Client: A methionine sits beside a strongly acidic stretch on my target, a Streptomyces type 1 glutamine amidotransferase. The target sequence is: MRVAFLVAPEGVEESELTGAWKAVTEAGGEAVLVSTWPGEVLSFRHLDKGERFVVDQVVGEVSAGMFDALVLPGGVANPDHLRTDEEAVDLVKDFVDQGRPVAAICHAPWLLIEAGAVRGRTLTSYPSLATDIRNAGGTWVDEPVRVDSSGPTTLITSRTPHDLPAFTEALVGVFTTAAAAGR

My starting 92-residue minibinder is: SEESLKRKFTREEIKKELKAVFRRLIKKLKKEYPFFDEESEKVAREFLEKKYEEVEKTPEPELVLKLLMKFFKELHKSIMDYVEKLEKEYNQ

The two are predicted to dock like this:
């Protein structure tokens, strides 16, 4: 399976990127780092600077059909930047509309909100997004992971790095099934 | 990986993916550049149509992910070169 990881040039929570990345690669998948600019992504460990990661592809040069699935790691500055980038939001929307599963953790569901993918769905997230999700027409739950299959694609959501074991187990299961189906 | 780059696509699938990249880029350009209007989009669409012609002429064994990625970069560059030209004219 070929999995896109969409991140801004800085501000991704390091453990959410590396934890999901490791889970995909250990399952035999190929992880691809997609960003809005070429070069490197600067990750954060909460408010401290983390490691840098080489960008594999720029968002304007990819399509959802090149991948089986999408992972949206969190942080605060990361999804805050991405939600203002039209190409990034439209790429997320394309994954959803084409029935390719999307996993989003922490504040990353801001991108699902901007993509119009939340209405009628049940999600979790970092708790501060609960009102945002409800205002967008979704139902927010306080769960380590929520798998929602009520729309065009399956959405997997989680709250914080503490939820990474549940998040990664769920996304590997969903992504493996979707890739086998030829999506 | 080299194996995933050999993943096969049909001509219709490649055209669909090229159209998706084009649509997203045009939407962004209309939002970000005051000079990029409907006429600009018509000109940009000619680059997409030329890629469709290249797809039709490409032998089926060559219709792989690596080619799709190459066509994306070429289409994006052609449109952004045109935008750069428009920007220079606008700023005069």
């Amino acid at each position: 399976m070929r999995v896109a990881f969409l991140v801004a040039p800085e501000g991704v929570e390091e453990s959410e990127l590396t934890g999901a990345w490791k889970a995909v690669t250990e399952a035999g998948g190929e992880a691809v780092l997609v960003s809005t600019w070429p070069g490197e992504v600067l990750s954060f460990r909460h408010l401290d600077k983390g490691e840098r990661f080489v960008v594999d592809q720029v968002v304007g040069e990819v399509s959802a059909g090149m991948f089986d699935a999408l992972v949206l790691p969190g942080g605060v500055a990361n999804p805050d930047h991405l939600r203002t980038d039209e190409e990034a939001v439209d790429l997320v929307k394309d994954f959803v509309d084409q029935g390719r599963p999307v996993a989003a953790i922490c504040h990353a569901p801001w991108l699902l909100i901007e993509a119009g993918a939340v209405r009628g769905r049940t999600l979790t997230s970092y708790p501060s997004l609960a009102t945002d999700i409800r205002n967008a027409g979704g139902t927010w739950v306080d769960e380590p992971v929520r798998v929602d299959s009520s729309g065009p694609t399956t959405l997997i959501t989680s709250r914080t790095p503490h939820d990474l074991p549940a998040f990664t187990e769920a996304l590997v299961g969903v992504f493996t099934t979707a890739a086998a189906a030829g999506r | 990986s080299e194996e995933s780059l050999k993943r096969k696509f049909t001509r219709e699938e490649i055209k669909k993916e090229l159209k998706a990249v084009f649509r997203r880029l045009i939407k962004k350009l209309k939002k970000e550049y005051p000079f990029f209007d409907e006429e600009s989009e018509k000109v940009a669409r000619e680059f997409l149509e030329k890629k469709y012609e290249e797809v039709e002429k490409t032998p089926e064994p060559e219709l792989v992910l690596k080619l799709l990625m190459k066509f994306f970069k070429e289409l994006h560059k052609s449109i952004m070169d045109y935008v750069e030209k428009l920007e220079k004219e606008y700023n005069q």

Consultant: That methionine is the target's M66. Every structure and binding outcome here is a computed prediction, with no assay behind it. We compare each mutant with the template, the best design so far.

Client: Would binding suffer with E to Q at binder position 17?

Consultant: Yes, predicted binding suffers greatly. In the second helix, E17 packs against the target's S63 and G65, hydrogen bonding to S63 and the G65 backbone. The mutant has no reliable placement. Glutamine is similar in size, so the charge may matter.

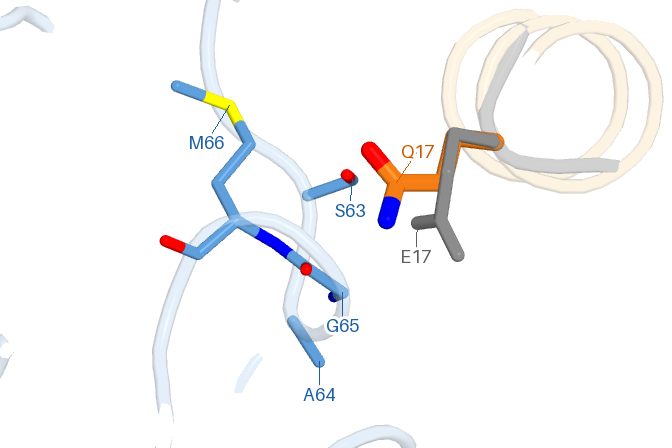
E to Q at position 17, overlaid on the template pose near target S63 and G65 (old side chain gray, new orange, target blue). Only one of the repeated predictions is pictured each time, with dashes for its possible hydrogen bonds; the description keeps to bonds found in a majority of the models.

Client: Does R to A at position 24 gain or lose affinity?

Consultant: It loses a great deal of predicted affinity. R24 hydrogen bonds to the target's V59 and V62 backbone, lies against D90 and L91, and forms a salt bridge with D94. Alanine lacks that reach and charge, and no convincing complex emerges.

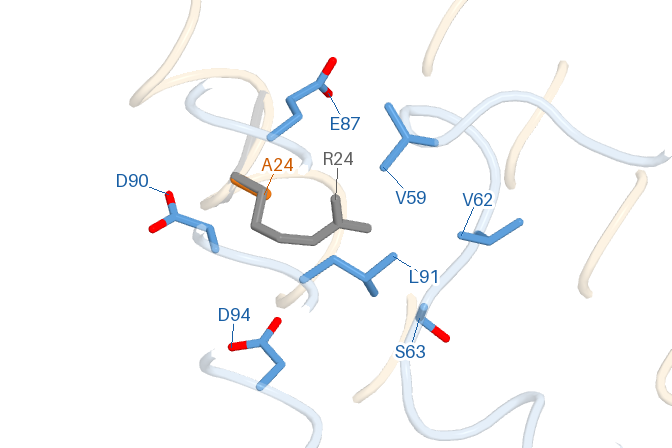
R to A at position 24, overlaid on the template pose near target V62 and D94.

Client: What's the outcome of F to L at position 72?

Consultant: A predicted improvement, making this the template. In the fourth helix, F72 covers the target's E61, V62, S63 and M66, while leucine keeps only M66. Elsewhere, binder S4 meets target R2, and binder R7 nears the like-charged target R100. Binder R23 loses its bridge to D94, R24 its bond to V59, and K27 its packing on D90. These contacts don't explain the gain.

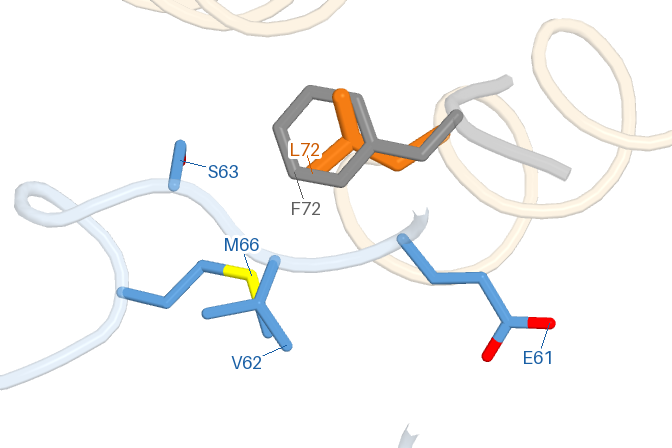
F to L at position 72, beside target E61 and M66.

Client: Which way does binding move with L to T at position 65?

Consultant: Downward, as modelled. L65 rests on the target's R2 and M66, whereas threonine only grazes M66. Binder L5 and M69 pick up R2, and R24 regains V59, but the shorter, polar side chain probably covers the methionine poorly.

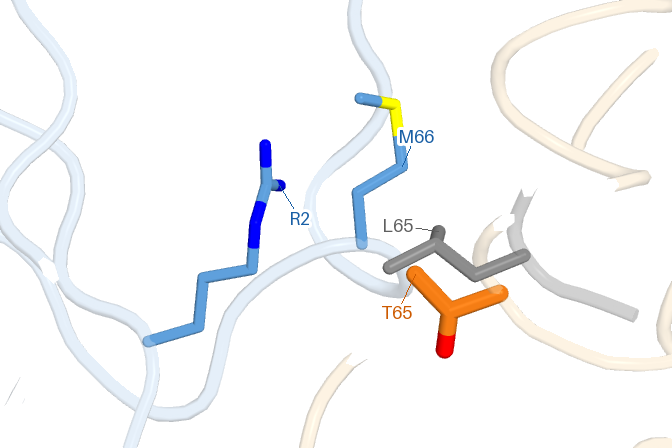
L to T at position 65, beside target R2 and M66.

Client: Describe how E to Y at position 17 binds.

Consultant: Far more weakly than the template, by prediction, with no dependable pose. A bulky neutral ring presumably cannot reproduce glutamate's hydrogen bonds to the target's S63 and G65.

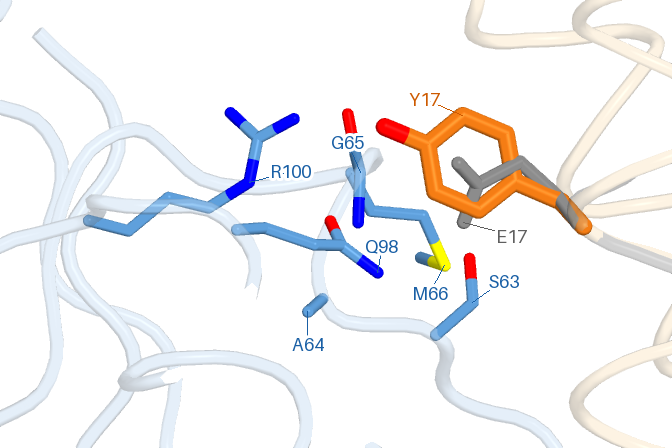
E to Y at position 17, overlaid on the template pose near target S63 and G65.

Client: Would R to M at position 24 hurt binding?

Consultant: Yes, computed binding suffers. Methionine lies against the target's D90, L91 and D94, but gives up the V62 hydrogen bond and D94 salt bridge. Binder S4 and K27 also lose packing. Length alone seems insufficient.

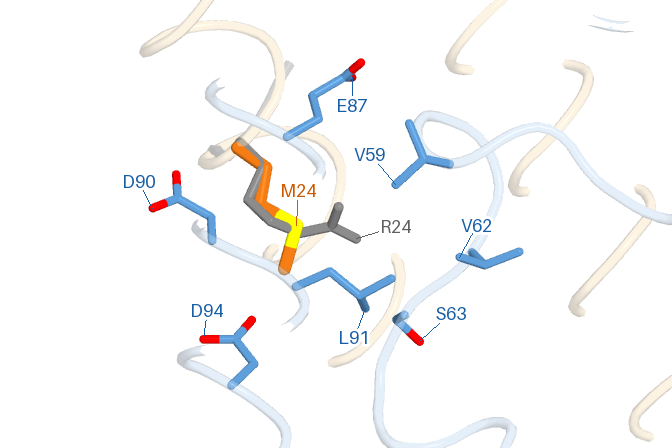
R to M at position 24, beside target D90, L91 and D94.

Client: Is affinity gained or lost with R to L at position 7?

Consultant: Predicted affinity falls sharply. R7, in a binder loop, sits near the target's R100, so removing its charge might seem helpful. Yet the mutant finds no reliable placement, which the contacts leave unexplained.

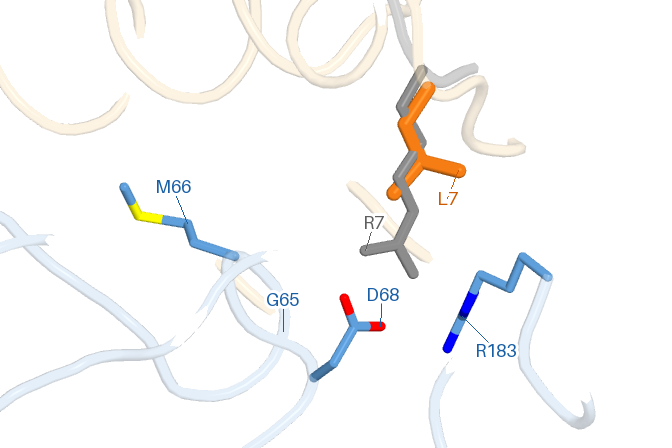
R to L at position 7, with target M66 and D68.

Client: What comes of E to H at position 17?

Consultant: A large predicted reduction, without a trustworthy pose. Histidine, like glutamine and tyrosine, can hydrogen bond but lacks negative charge. The target's S63 and G65 apparently favor a carboxylate as their hydrogen bond acceptor.

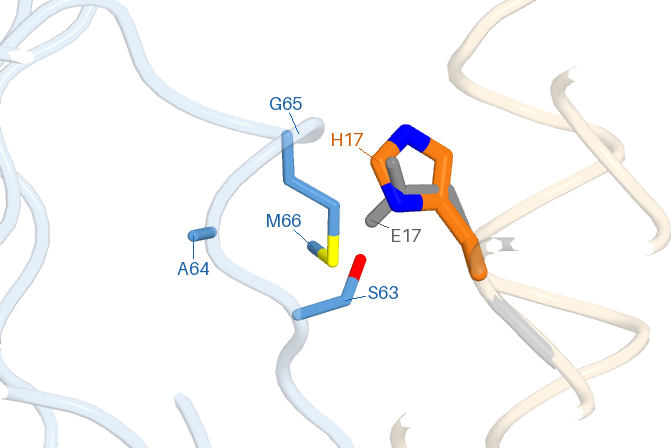
E to H at position 17, overlaid on the template pose near target S63 and G65.

Client: Where does binding go with K to L at position 28?

Consultant: Steeply downward in the prediction. K28 forms salt bridges with the target's D85 and E87. Leucine offers those acids no countercharge, which may be why the pose becomes uncertain.

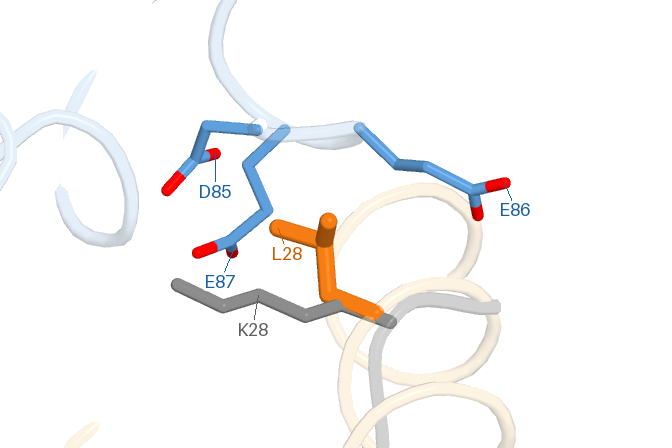
K to L at position 28, overlaid on the template pose near target D85 and E87.

Client: How does R to Y at position 24 compare with the template?

Consultant: It is expected to bind much more weakly. Tyrosine touches the target's D90 and hydrogen bonds to D94, but the salt bridge, V62 bond and L91 packing disappear, as does binder S4's contact with R2. A rigid, neutral ring seems a poor substitute for arginine.

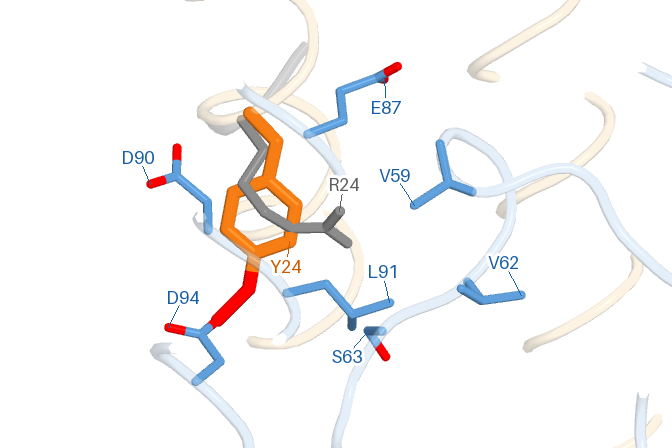
R to Y at position 24, beside target D90 and D94.

Client: Would binding suffer with K to F at position 27?

Consultant: Yes, severely, as modelled. K27 lies along the target's E86 and pairs with D90. The mutant has no credible pose, plausibly because phenylalanine puts a greasy ring among acids.

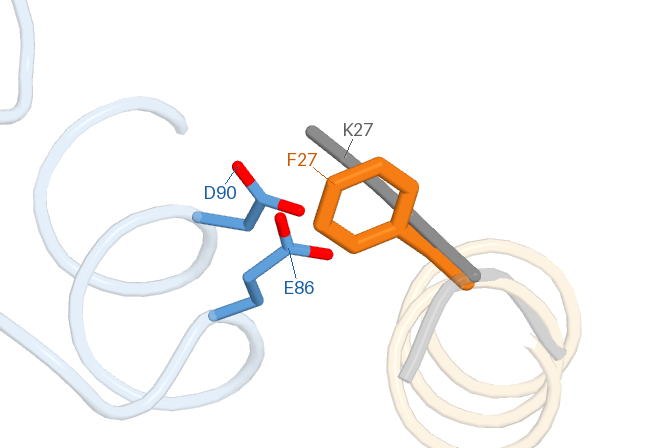
K to F at position 27, overlaid on the template pose near target E86 and D90.

Client: Does H to R at position 76 gain or lose affinity?

Consultant: It gains predicted affinity and becomes the template. H76 rests on the target's G60 and E61. Arginine keeps G60, hydrogen bonds to its backbone and reaches E87 for a salt bridge. That added reach and charge likely outweigh lost packing by binder S4 on R2 and L72 on M66.

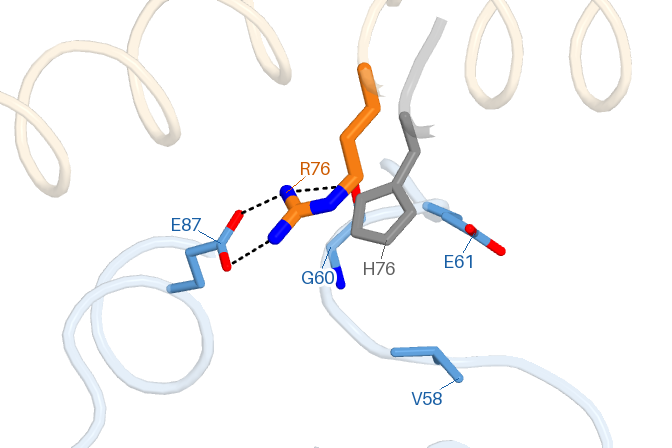
H to R at position 76, beside target G60 and E87.

Client: What's the outcome of A to D at position 20?

Consultant: A predicted improvement, so it joins the template. Alanine only brushes the target's D94. Aspartate hydrogen bonds to the target's Q98, apparently enough to offset sitting near D94's like charge.

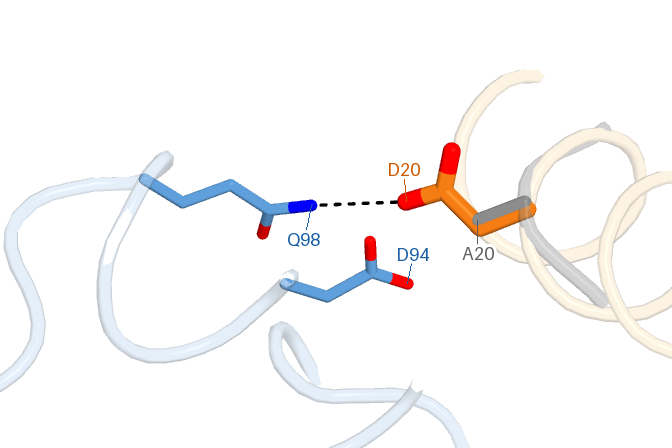
A to D at position 20, beside target D94 and Q98.

Client: Which direction does V to Q at position 21 take binding?

Consultant: Far downward, as computed. V21 sits against the target's S63, while glutamine bonds to the G60 backbone instead. Binder L72 regains M66, but E17 loses packing on S63, R24 a backbone bond to E87, and K27 packing on D90. The longer side chain may unsettle its neighbors.

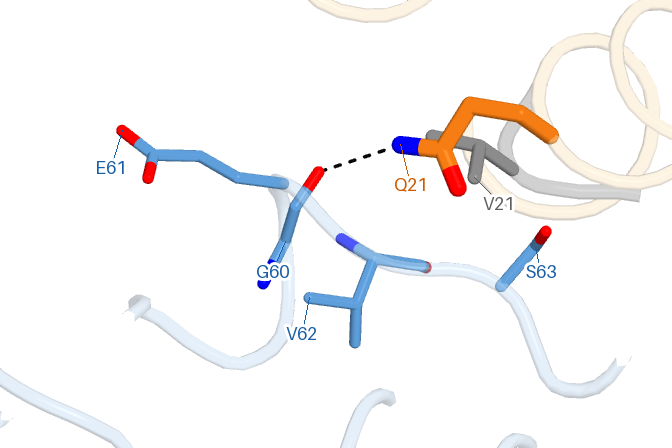
V to Q at position 21, beside target G60 and S63.

Client: Describe how L to F at position 68 binds.

Consultant: Much more weakly, the prediction says. Both side chains contact the target's M66, and binder K27 slips off E86. The ring may be too bulky, though the contacts hardly explain so large a drop.

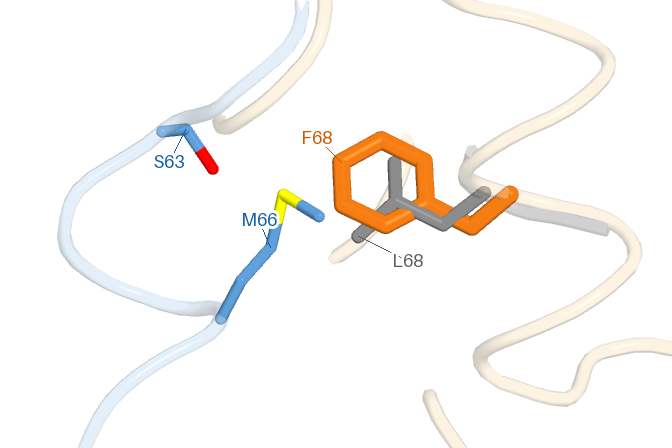
L to F at position 68, beside target S63 and M66.

Client: Would R to V at position 24 cost binding?

Consultant: Yes, predicted binding suffers. Valine touches the target's E87 and D90 but loses L91, the D94 salt bridge and the backbone bonds to V62 and E87. Binder K27 also loses packing on D90. Every replacement tried here falls short, suggesting that arginine's charged, hydrogen bonding tip matters.

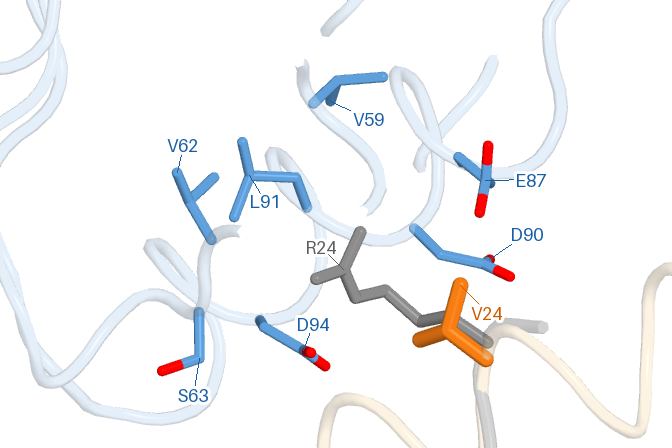
R to V at position 24, beside target E87, D90 and D94.

Client: Which design is best overall?

Consultant: The one carrying F to L at position 72, H to R at position 76 and A to D at position 20. It is predicted to bind far better than the start, with a confidently modelled interface: SEESLKRKFTREEIKKELKDVFRRLIKKLKKEYPFFDEESEKVAREFLEKKYEEVEKTPEPELVLKLLMKFLKELRKSIMDYVEKLEKEYNQ

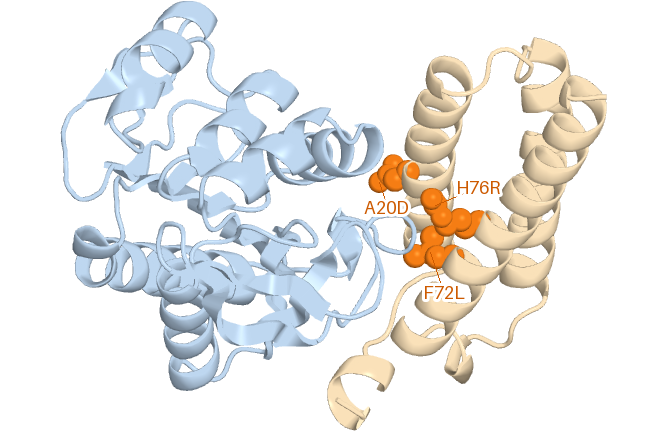
The final complex, with target pale blue, binder pale orange and mutated side chains as orange spheres.

Client: What does this target want from a binder?

Consultant: The predictions favor long, positive side chains facing its acids: binder R24 reaching D94 and nearby backbone, K27 at E86 and D90, and K28 and R76 at E87. They favor glutamate at binder position 17 for S63 and G65, compact valine at 21 against S63, and aspartate at 20 for Q98. Leucines suit binder positions 65 and 68 against M66, and leucine beats phenylalanine at 72.

They argue against neutral replacements at 17, 24, 27 and 28, threonine at 65, glutamine at 21 and phenylalanine at 68. They also favor keeping binder R7, although its role remains unclear.